A phenylalanine lies on a strand of the endoribonuclease YbeY from Kordiimonadales, offering a binder a broad aromatic ring with an acidic stretch of sheet nearby. The design followed here, a 90-residue minibinder, was modelled over that ring and then altered one mutant at a time. All structures and binding effects were computed, and would need confirming by experiment.

The target sequence, possibly one domain of the protein: MSEAASLHPSKFSLISVPDALDLEIEFSGPEGVGCLQATQQEIIEASVVSALGAGISGPLPPAEIFVQLVDDDKSHGLNQEYRGKEKPTNVLSFPGVEPDDLPDMLKQAAQGGPPVLLGDLVIASSVVAAEAEEQNKSFGDHLAHLTVHGVLHLLGYDHMEEDAANEMEELERSILSTLGISDPYEAES

The starting binder: MFEEFREVLLRLEEEYKNMDPDEIREVVSEALIIIAILYLDHSDYDDGYESYPDKFYRARLAFRQLFHEARRNNHPITPEDLREILEIIQ

In silico complex, binder last:
């Protein structure tokens, strides 16, 4: 290991991706948005692994996730108000399995069935950076929060109803605590 | 954007063999973003979580999985593979 790698280890670099998880991360934008892409990769890996560890009972069976980070030009289309709902998107989730089917799919994969395609996340990295600055958060902490949020959506959590939102937020707080990140919802209250 | 996605897929079908891996990755990444925008434009729901039956949503996942297997398993993308994706969204 190089001296440079040992001088400033991030809190995210201590979490490794398990063999059962096929996590692919695609960087479709410029280097250095918020931090280096290598650092963004460490943050996303730690966040995905931590969210899956909390959201799935027992050892992770074979599973797949794809994460794509996009630049400003492409993210503009994802965050347009053309949806008419005034809910700009900094992360978009594409679950690969219907929520009702996910428990059976995970069980089958654990028993030698095909890996579960959990789905995709699309993250607008420049939007994440702007939001982190506006909210006085580090980019890394905000990226980790949004990645955890996106993974919970892939697992079927949502926040459309009050009870479901409370459950999801409590789980997010627990996951982020294991990553050394303070409660993101405390600032909103 | 619908015709843009078709055009990207047809161009990829014709040019895949002449592209280096970085060019392929860039074109595929653009196509994935285009269909994500189509999904948002087509959606009636405002909950941040859309229906699995939506054809653009399914087409995006199918295309992403096709490219993942082509890249990871060194399997070429075929004209038939791309036509199957286009059939999902027509």
């Amino acid at each position: 290991m190089s001296e440079a790698a040992s001088l400033h280890p991030s809190k995210f670099s201590l979490i490794s991706v398990p063999d059962a998880l096929d996590l692919e991360i695609e960087f479709s934008g410029p280097e250095g948005v918020g931090c280096l892409q290598a650092t963004q990769q460490e943050i996303i890996e730690a966040s995905v692994v931590s969210a899956l560890g909390a959201g799935i009972s027992g050892p992770l069976p074979p599973a797949e996730i794809f994460v794509q980070l996009v630049d400003d030009d492409k993210s503009h289309g994802l965050n347009q108000e053309y949806r008419g709902k005034e809910k700009p998107t900094n992360v978009l989730s594409f679950p690969g399995v219907e929520p009702d089917d996910l428990p059976d799919m995970l069980k089958q994969a654990a028993q030698g069935g095909p890996p579960v395609l959990l789905g995709d996340l699309v993250i607008a990295s420049s939007v994440v950076a702007a939001e982190a600055e506006e909210q006085n958060k580090s980019f890394g902490d905000h990226l980790a929060h949004l990645t955890v949020h996106g993974v919970l959506h892939l697992l079927g959590y949502d926040h459309m109803e009050e009870d479901a939102a409370n459950e999801m937020e409590e789980l997010e707080r627990s996951i982020l605590s294991t990553l050394g990140i303070s409660d993101p919802y405390e600032a909103e209250s | 954007m619908f015709e843009e996605f078709r055009e990207v897929l047809l161009r990829l079908e014709e040019e895949y063999k002449n592209m280096d891996p970085d060019e392929i990755r860039e074109v595929v990444s653009e196509a994935l973003i285009i269909i994500a925008i189509l999904y948002l434009d087509h959606s009636d729901y405002d909950d941040g979580y859309e229906s699995y039956p939506d054809k653009f949503y399914r087409a995006r996942l199918a295309f992403r999985q096709l490219f993942h297997e082509a890249r990871r398993n060194n399997h070429p993308i075929t004209p038939e593979d791309l036509r199957e994706i286009l059939e999902i969204i027509q």

The ring belonged to the target's Phe94. The binder's second and third helices lay across this region, with the loop between them reaching toward the target's Pro95. Each mutant was compared with the parent sequence, meaning the best design up to that point.

## Arg64→Asn

Introduced into the starting binder, Arg64→Asn was predicted to be a neutral change for binding. The arginine, on the third helix, had rested against the target's Phe66 and formed a salt bridge with Asp120. Asparagine reached the same aspartate with a hydrogen bond and leaned on the target's Leu117 instead. A neutral polar partner apparently served about as well as a charged one, and the parent sequence stayed.

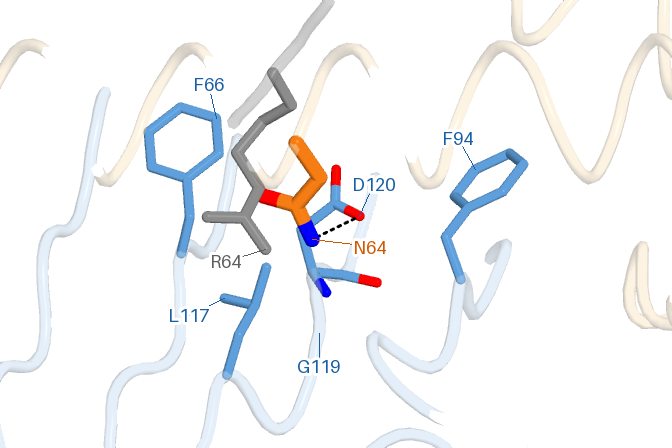
Arg64→Asn near the target's Phe66, Leu117 and Asp120, with the old side chain gray, the new one orange and target residues blue. The close-ups each come from a single predicted structure, whose polar contacts are dashed; the text follows the consensus of the predictions, so the two can differ.

## Ile37→Arg

Here's what Ile37→Arg did to the binder: it left predicted affinity about the same. From the second helix, isoleucine had touched the target's Gly77 and Leu78, while arginine kept only Gly77. This spot may be open enough for a long side chain to turn its charge toward water. The swap was not kept.

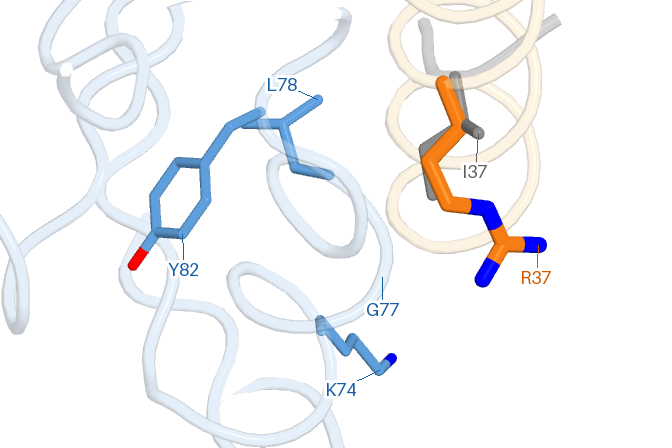
Ile37→Arg beside the target's Lys74, Gly77, Leu78 and Tyr82.

## Ala36→Val + Tyr39→Leu

When the binder underwent Ala36→Val + Tyr39→Leu, its complex was expected to form less readily. Both original residues had sat against the target's Phe94 from the second helix. The mutant could not be placed with confidence, so its contacts were unknown. A branched valine might crowd the ring, and leucine might cover it less well than tyrosine, but neither swap was tested alone.

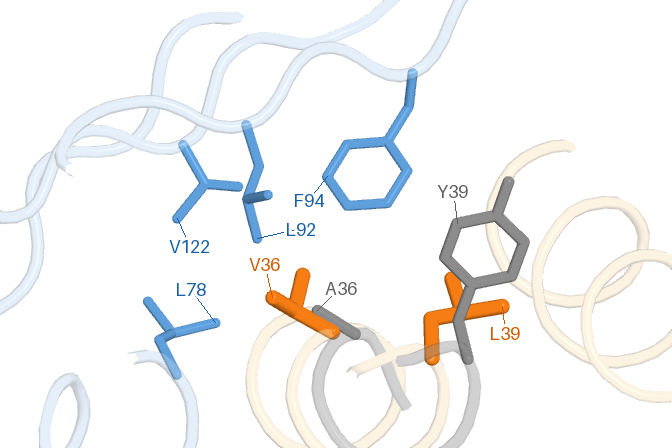
Ala36→Val + Tyr39→Leu with the target's Leu78, Leu92, Phe94 and Val122.

## His68→Ser + Arg71→Lys

Consider His68→Ser + Arg71→Lys, which improved modelled binding. On the third helix, histidine and arginine had both engaged the target's Glu24. Afterward, serine hydrogen-bonded to the target's Glu64, while lysine formed salt bridges with Asp22 and Glu24. Spreading partners across the acidic patch plausibly helped, though the credit belonged to the pair. This mutant became the parent sequence.

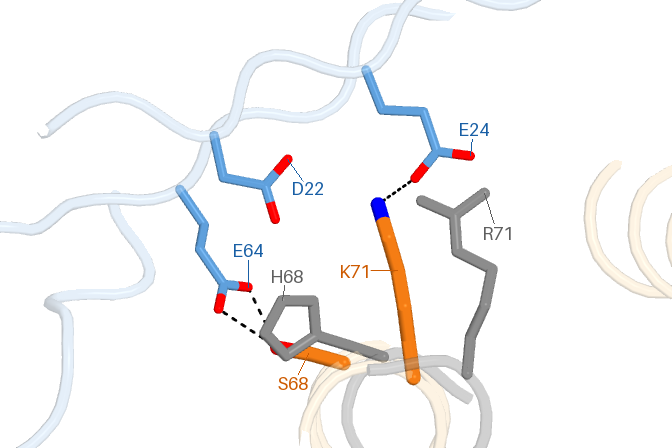
His68→Ser + Arg71→Lys facing the target's Asp22, Glu24 and Glu64.

## Tyr52→Met

According to the prediction, the Tyr52→Met mutant bound no differently from the parent sequence. The loop tyrosine had lain against the target's Glu98, and methionine found no lasting partner. That contact seemed to contribute little, but replacing it gained nothing, so tyrosine stayed.

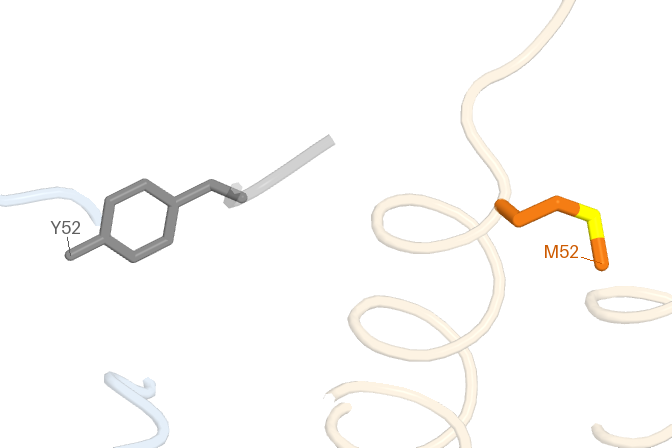
Tyr52→Met, with no target residue close enough to be drawn.

## Leu40→Met + Arg60→Phe

Introduced together, Leu40→Met + Arg60→Phe were a predicted setback for binding. Methionine preserved the second-helix leucine's contacts with the target's Leu78 and Leu92 and added Arg83. On the third helix, arginine had lain against the target's Phe94 and formed a salt bridge with Asp120, whereas phenylalanine only grazed the aspartate. Taking away that carboxylate's partner was the likelier cost, although the pair left this unproven.

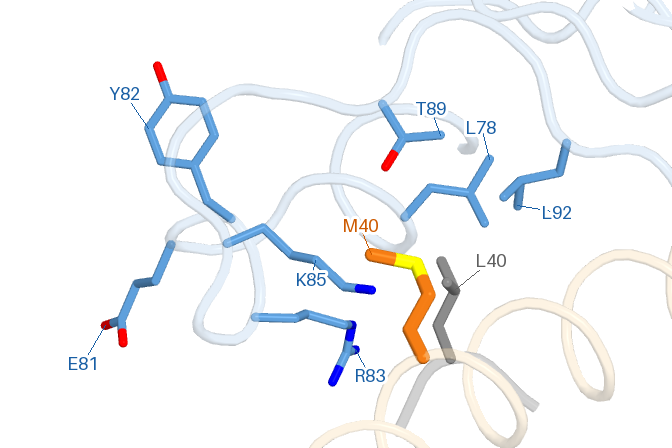
Leu40→Met among the target's Leu78, Arg83 and Leu92.

## Leu32→Tyr + Arg60→Gln

Here's what Leu32→Tyr + Arg60→Gln did: it lowered computed affinity. On the second helix, leucine had packed against the target's Phe66, but tyrosine turned to Gln68 and Val122 and hydrogen-bonded to Asp120. Glutamine stayed on the target's Phe94, with a hydrogen bond to Asp120 replacing the salt bridge. The binder's Ser29 also lost its backbone hydrogen bond to the target's Gln68. Added bulk, lost charge or both could have been responsible.

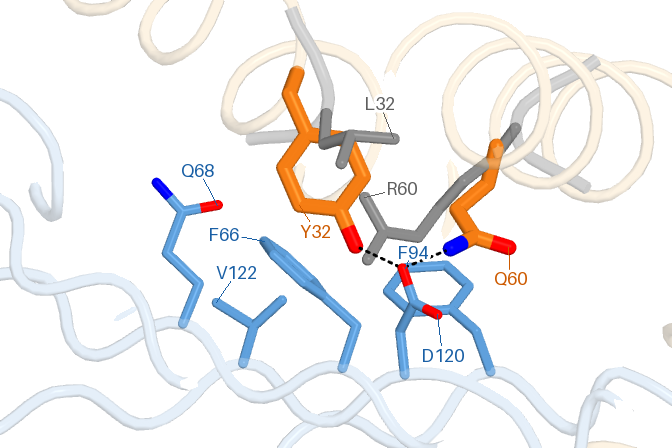
Leu32→Tyr + Arg60→Gln around the target's Phe66, Gln68, Phe94, Asp120 and Val122.

## Tyr45→Gly

With Tyr45→Gly, the complex was predicted to form more readily. The loop tyrosine had touched the target's Leu92 and made a backbone hydrogen bond with Lys85. Glycine held on to neither, although the binder's Ile33 gained contact with the target's Val122. The local contacts did not explain the gain; perhaps a more flexible loop let the helices settle. The swap was carried into the parent sequence.

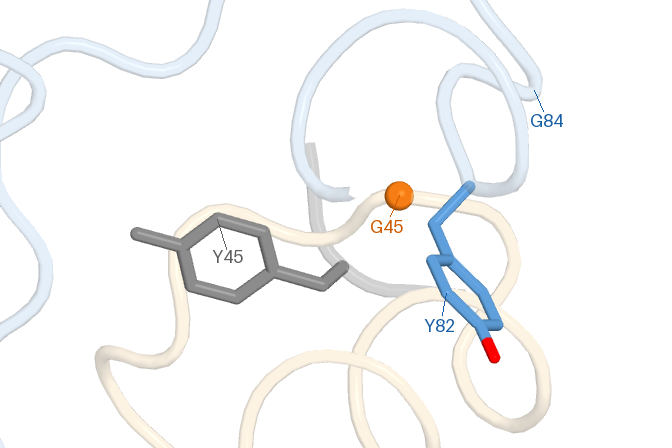
Tyr45→Gly near the target's Tyr82 and Gly84.

## Asp44→Phe

Consider Asp44→Phe, which worsened binding in the model. The loop aspartate had only brushed the target's Lys85, and phenylalanine made no stable contact with the target. So small a contact change explained little, though a greasy ring without a partner is generally a poor trade for a well-solvated charge.

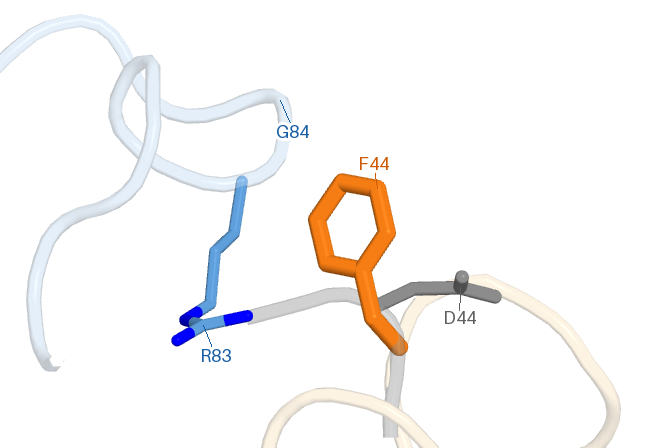
Asp44→Phe near the target's Arg83 and Gly84.

## Ser29→Thr

According to the prediction, the Ser29→Thr mutant bound far worse than the parent sequence. Serine, on the second helix, had made a backbone hydrogen bond with the target's Gln68. Threonine merely skimmed the target's Glu26, Ser28 and Gln68, and the binder's Ile33 came away from Gln68 and Val122. The extra methyl group probably did not fit where the helix approached the sheet so closely.

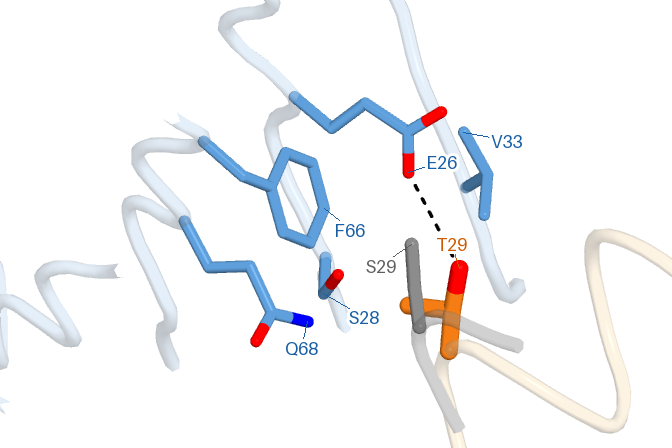
Ser29→Thr beside the target's Glu26, Ser28, Phe66 and Gln68.

## Asp44→Phe + Asp54→Lys

Introduced into the binder, Asp44→Phe + Asp54→Lys was a large predicted setback. Of these loop aspartates, Asp44 had just reached the target's Lys85, and Asp54 had no regular partner on the target. The mutant gave no reliable binding arrangement. Since Asp44→Phe alone had cost less, the charge reversal may have added harm, but the uncertain structure could not show how.

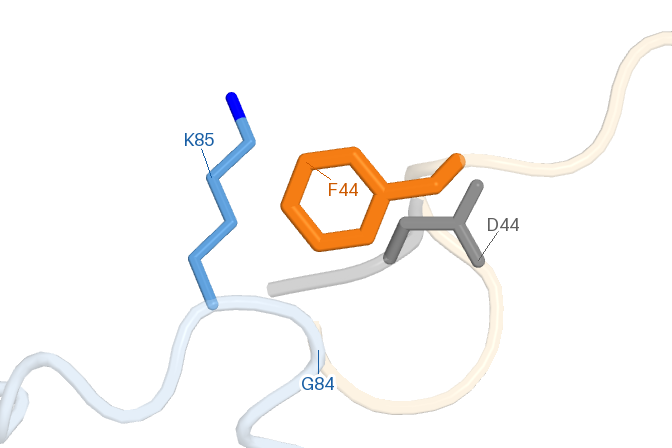
Asp44→Phe, overlaid on the parent sequence's pose, near the target's Gly84 and Lys85.

## Gln65→Arg

Here's what Gln65→Arg did to the binder: it reduced predicted affinity. The third-helix glutamine had lightly touched the target's Gly96 and Leu117. Arginine made a hydrogen bond to the Gly96 backbone, while the binder's Tyr49 lost contact with the target's His159. A new hydrogen bond need not be a net gain, since it must repay the cost of shedding water and ordering a long side chain.

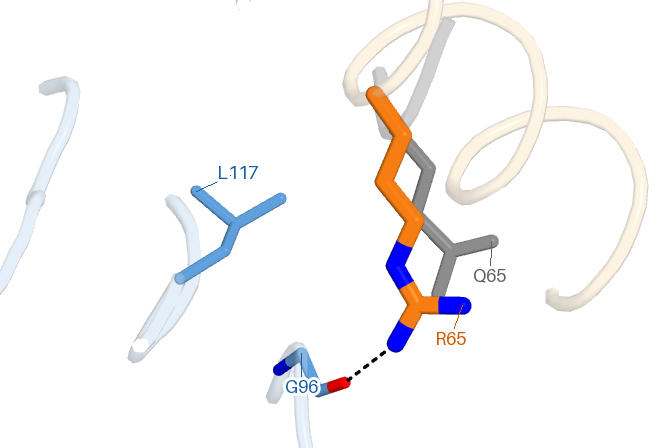
Gln65→Arg next to the target's Gly96 and Leu117.

## Arg60→Lys

When the binder underwent Arg60→Lys, its complex was expected to form far less readily. Lysine kept both the contact with the target's Phe94 and the salt bridge to Asp120, though it no longer packed against that aspartate. Charge alone was apparently insufficient. Arginine's flat guanidinium group can lie along a ring while donating several hydrogen bonds, which lysine's compact tip cannot match.

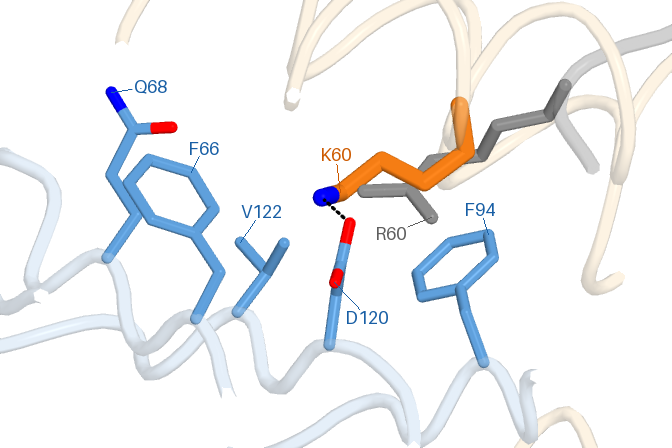
Arg60→Lys with the target's Phe66, Phe94, Asp120 and Val122.

## Ser29→Ala

Consider Ser29→Ala, which weakened computed binding. Alanine retained the backbone hydrogen bond to the target's Gln68, but the binder's Arg25 lost its salt bridge to the target's Glu26, and packing on the target's Leu78 and Pro95 slipped. Alanine cost less than threonine had, suggesting that small size mattered most here and that serine's hydroxyl also helped seat the helix.

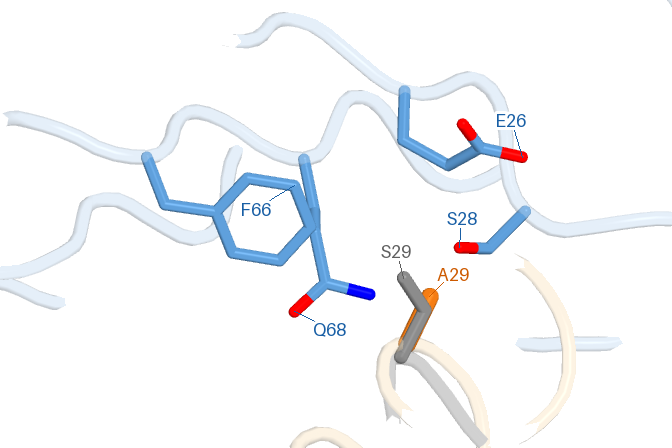
Ser29→Ala close to the target's Glu26, Ser28, Phe66 and Gln68.

## Arg25→Ser

According to the prediction, the Arg25→Ser mutant bound worse than the parent sequence. Arginine had formed a salt bridge with the target's Glu26, which the short, neutral serine scarcely reached. The binder's Ile33 also left the target's Val122. The charge pair likely helped anchor this end of the second helix.

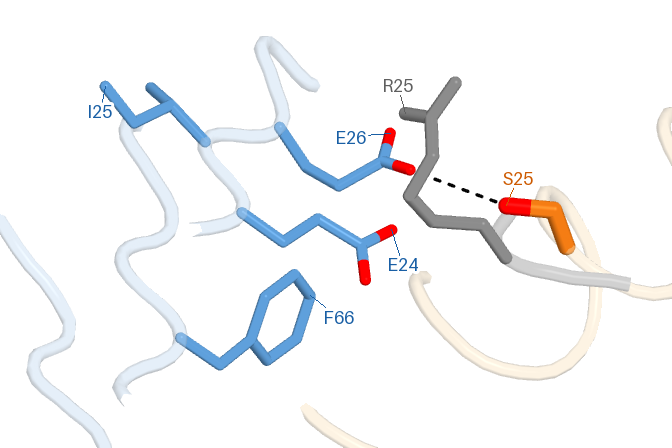
Arg25→Ser opposite the target's Glu24, Ile25, Glu26 and Phe66.

## Glu50→Ile

Introduced into the loop, Glu50→Ile was a predicted improvement for binding. Glutamate had lain against the target's Met160, whereas isoleucine settled on Pro95. A hydrocarbon side chain suits proline's nonpolar ring, and removing a negative charge may also have helped against an acidic target. The gain came even though the binder's Tyr49 left the target's His153 and His159, and Tyr57 stopped packing on the target's Pro95. This became the parent sequence.

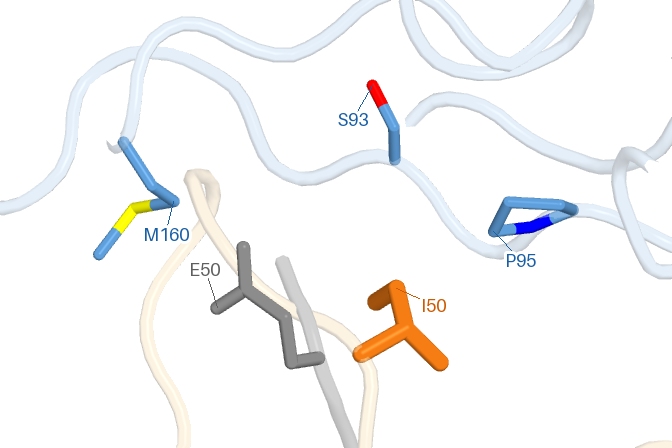
Glu50→Ile near the target's Ser93, Pro95 and Met160.

## Arg60→Lys alongside Ile50

Here's what Arg60→Lys did in the updated parent sequence: it sharply lowered predicted affinity. Lysine again kept the target's Phe94 and the Asp120 salt bridge, but this time the binder shifted. Despite new contacts elsewhere, its Arg25, Ser29 and Leu32 lost their holds on the target's Glu26, Gln68 and Phe66, respectively. Arginine's shape may therefore have helped position the whole interface.

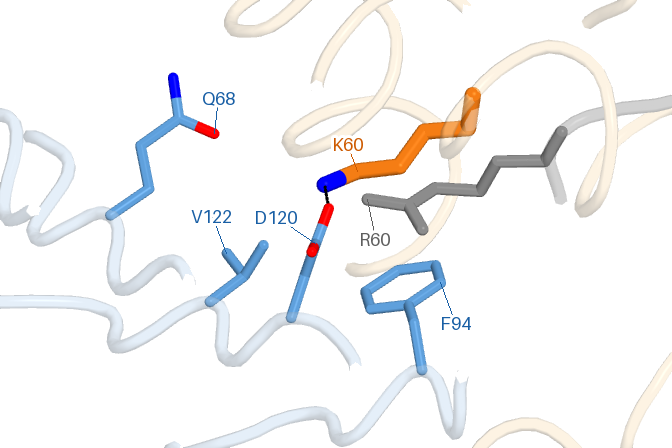
Arg60→Lys amid the target's Gln68, Phe94, Asp120 and Val122.

## Asp41→Glu + Asp44→Phe

With Asp41→Glu + Asp44→Phe, the complex was predicted to form much less readily. Neither aspartate had been in steady contact with the target. The longer glutamate, on the second helix, pressed against the target's Glu81 and brought like charges together, while phenylalanine lay on the target's Lys85. Repulsion was a plausible cost, but Asp44→Phe had already fared poorly alone in an earlier parent sequence.

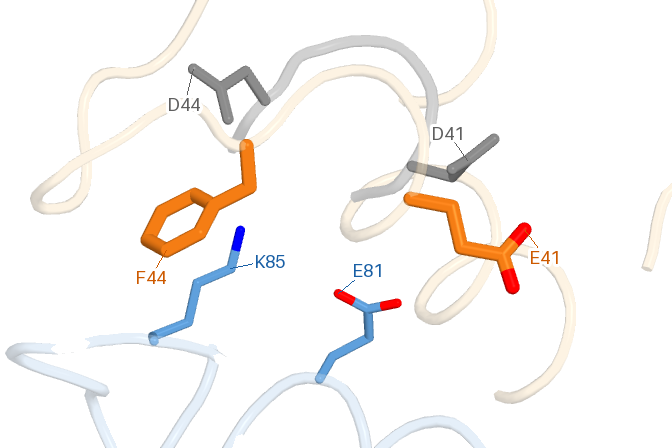
Asp41→Glu + Asp44→Phe beside the target's Glu81 and Lys85.

## The best design and what the target wants

The best design carried Tyr45→Gly + Glu50→Ile + His68→Ser + Arg71→Lys. It was predicted to bind far better than the starting binder, with a confidently modelled interface.

Its sequence: MFEEFREVLLRLEEEYKNMDPDEIREVVSEALIIIAILYLDHSDGDDGYISYPDKFYRARLAFRQLFSEAKRNNHPITPEDLREILEIIQ

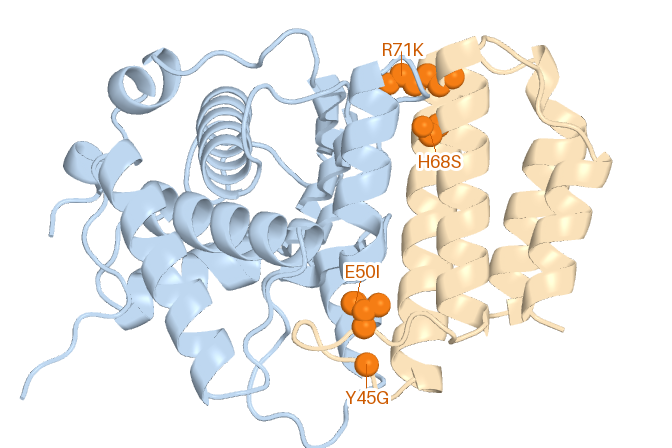
The final complex, with the target pale blue, the binder pale orange and side chains that differ from the start shown as orange spheres.

At the centre of the site, the predictions favored arginine at binder position 60, touching the target's Phe94 and pairing with Asp120. Even lysine was a poor substitute. The binder's small Ala36 and aromatic Tyr39 and Tyr57 also covered Phe94, while its Leu32, Ile33 and Leu40 supplied nonpolar packing on either side. These were retained, although none was tested alone.

Along the target's sheet, the models preferred a small serine at binder position 29 and a long, positive side chain at 25 to meet the target's Glu26. The binder's Ser68 and Lys71 together suited the target's Asp22, Glu24 and Glu64. In the binder's loop, glycine at 45 and a nonpolar residue at 50, against the target's Pro95, were favored. Binder positions 37, 52 and 64 each tolerated the one alternative tried.

The predictions argued against branching at binder position 29, phenylalanine at 44, arginine at 65 and, more tentatively, extending a negative charge toward the target's Glu81 or reshaping positions 36 and 39 together.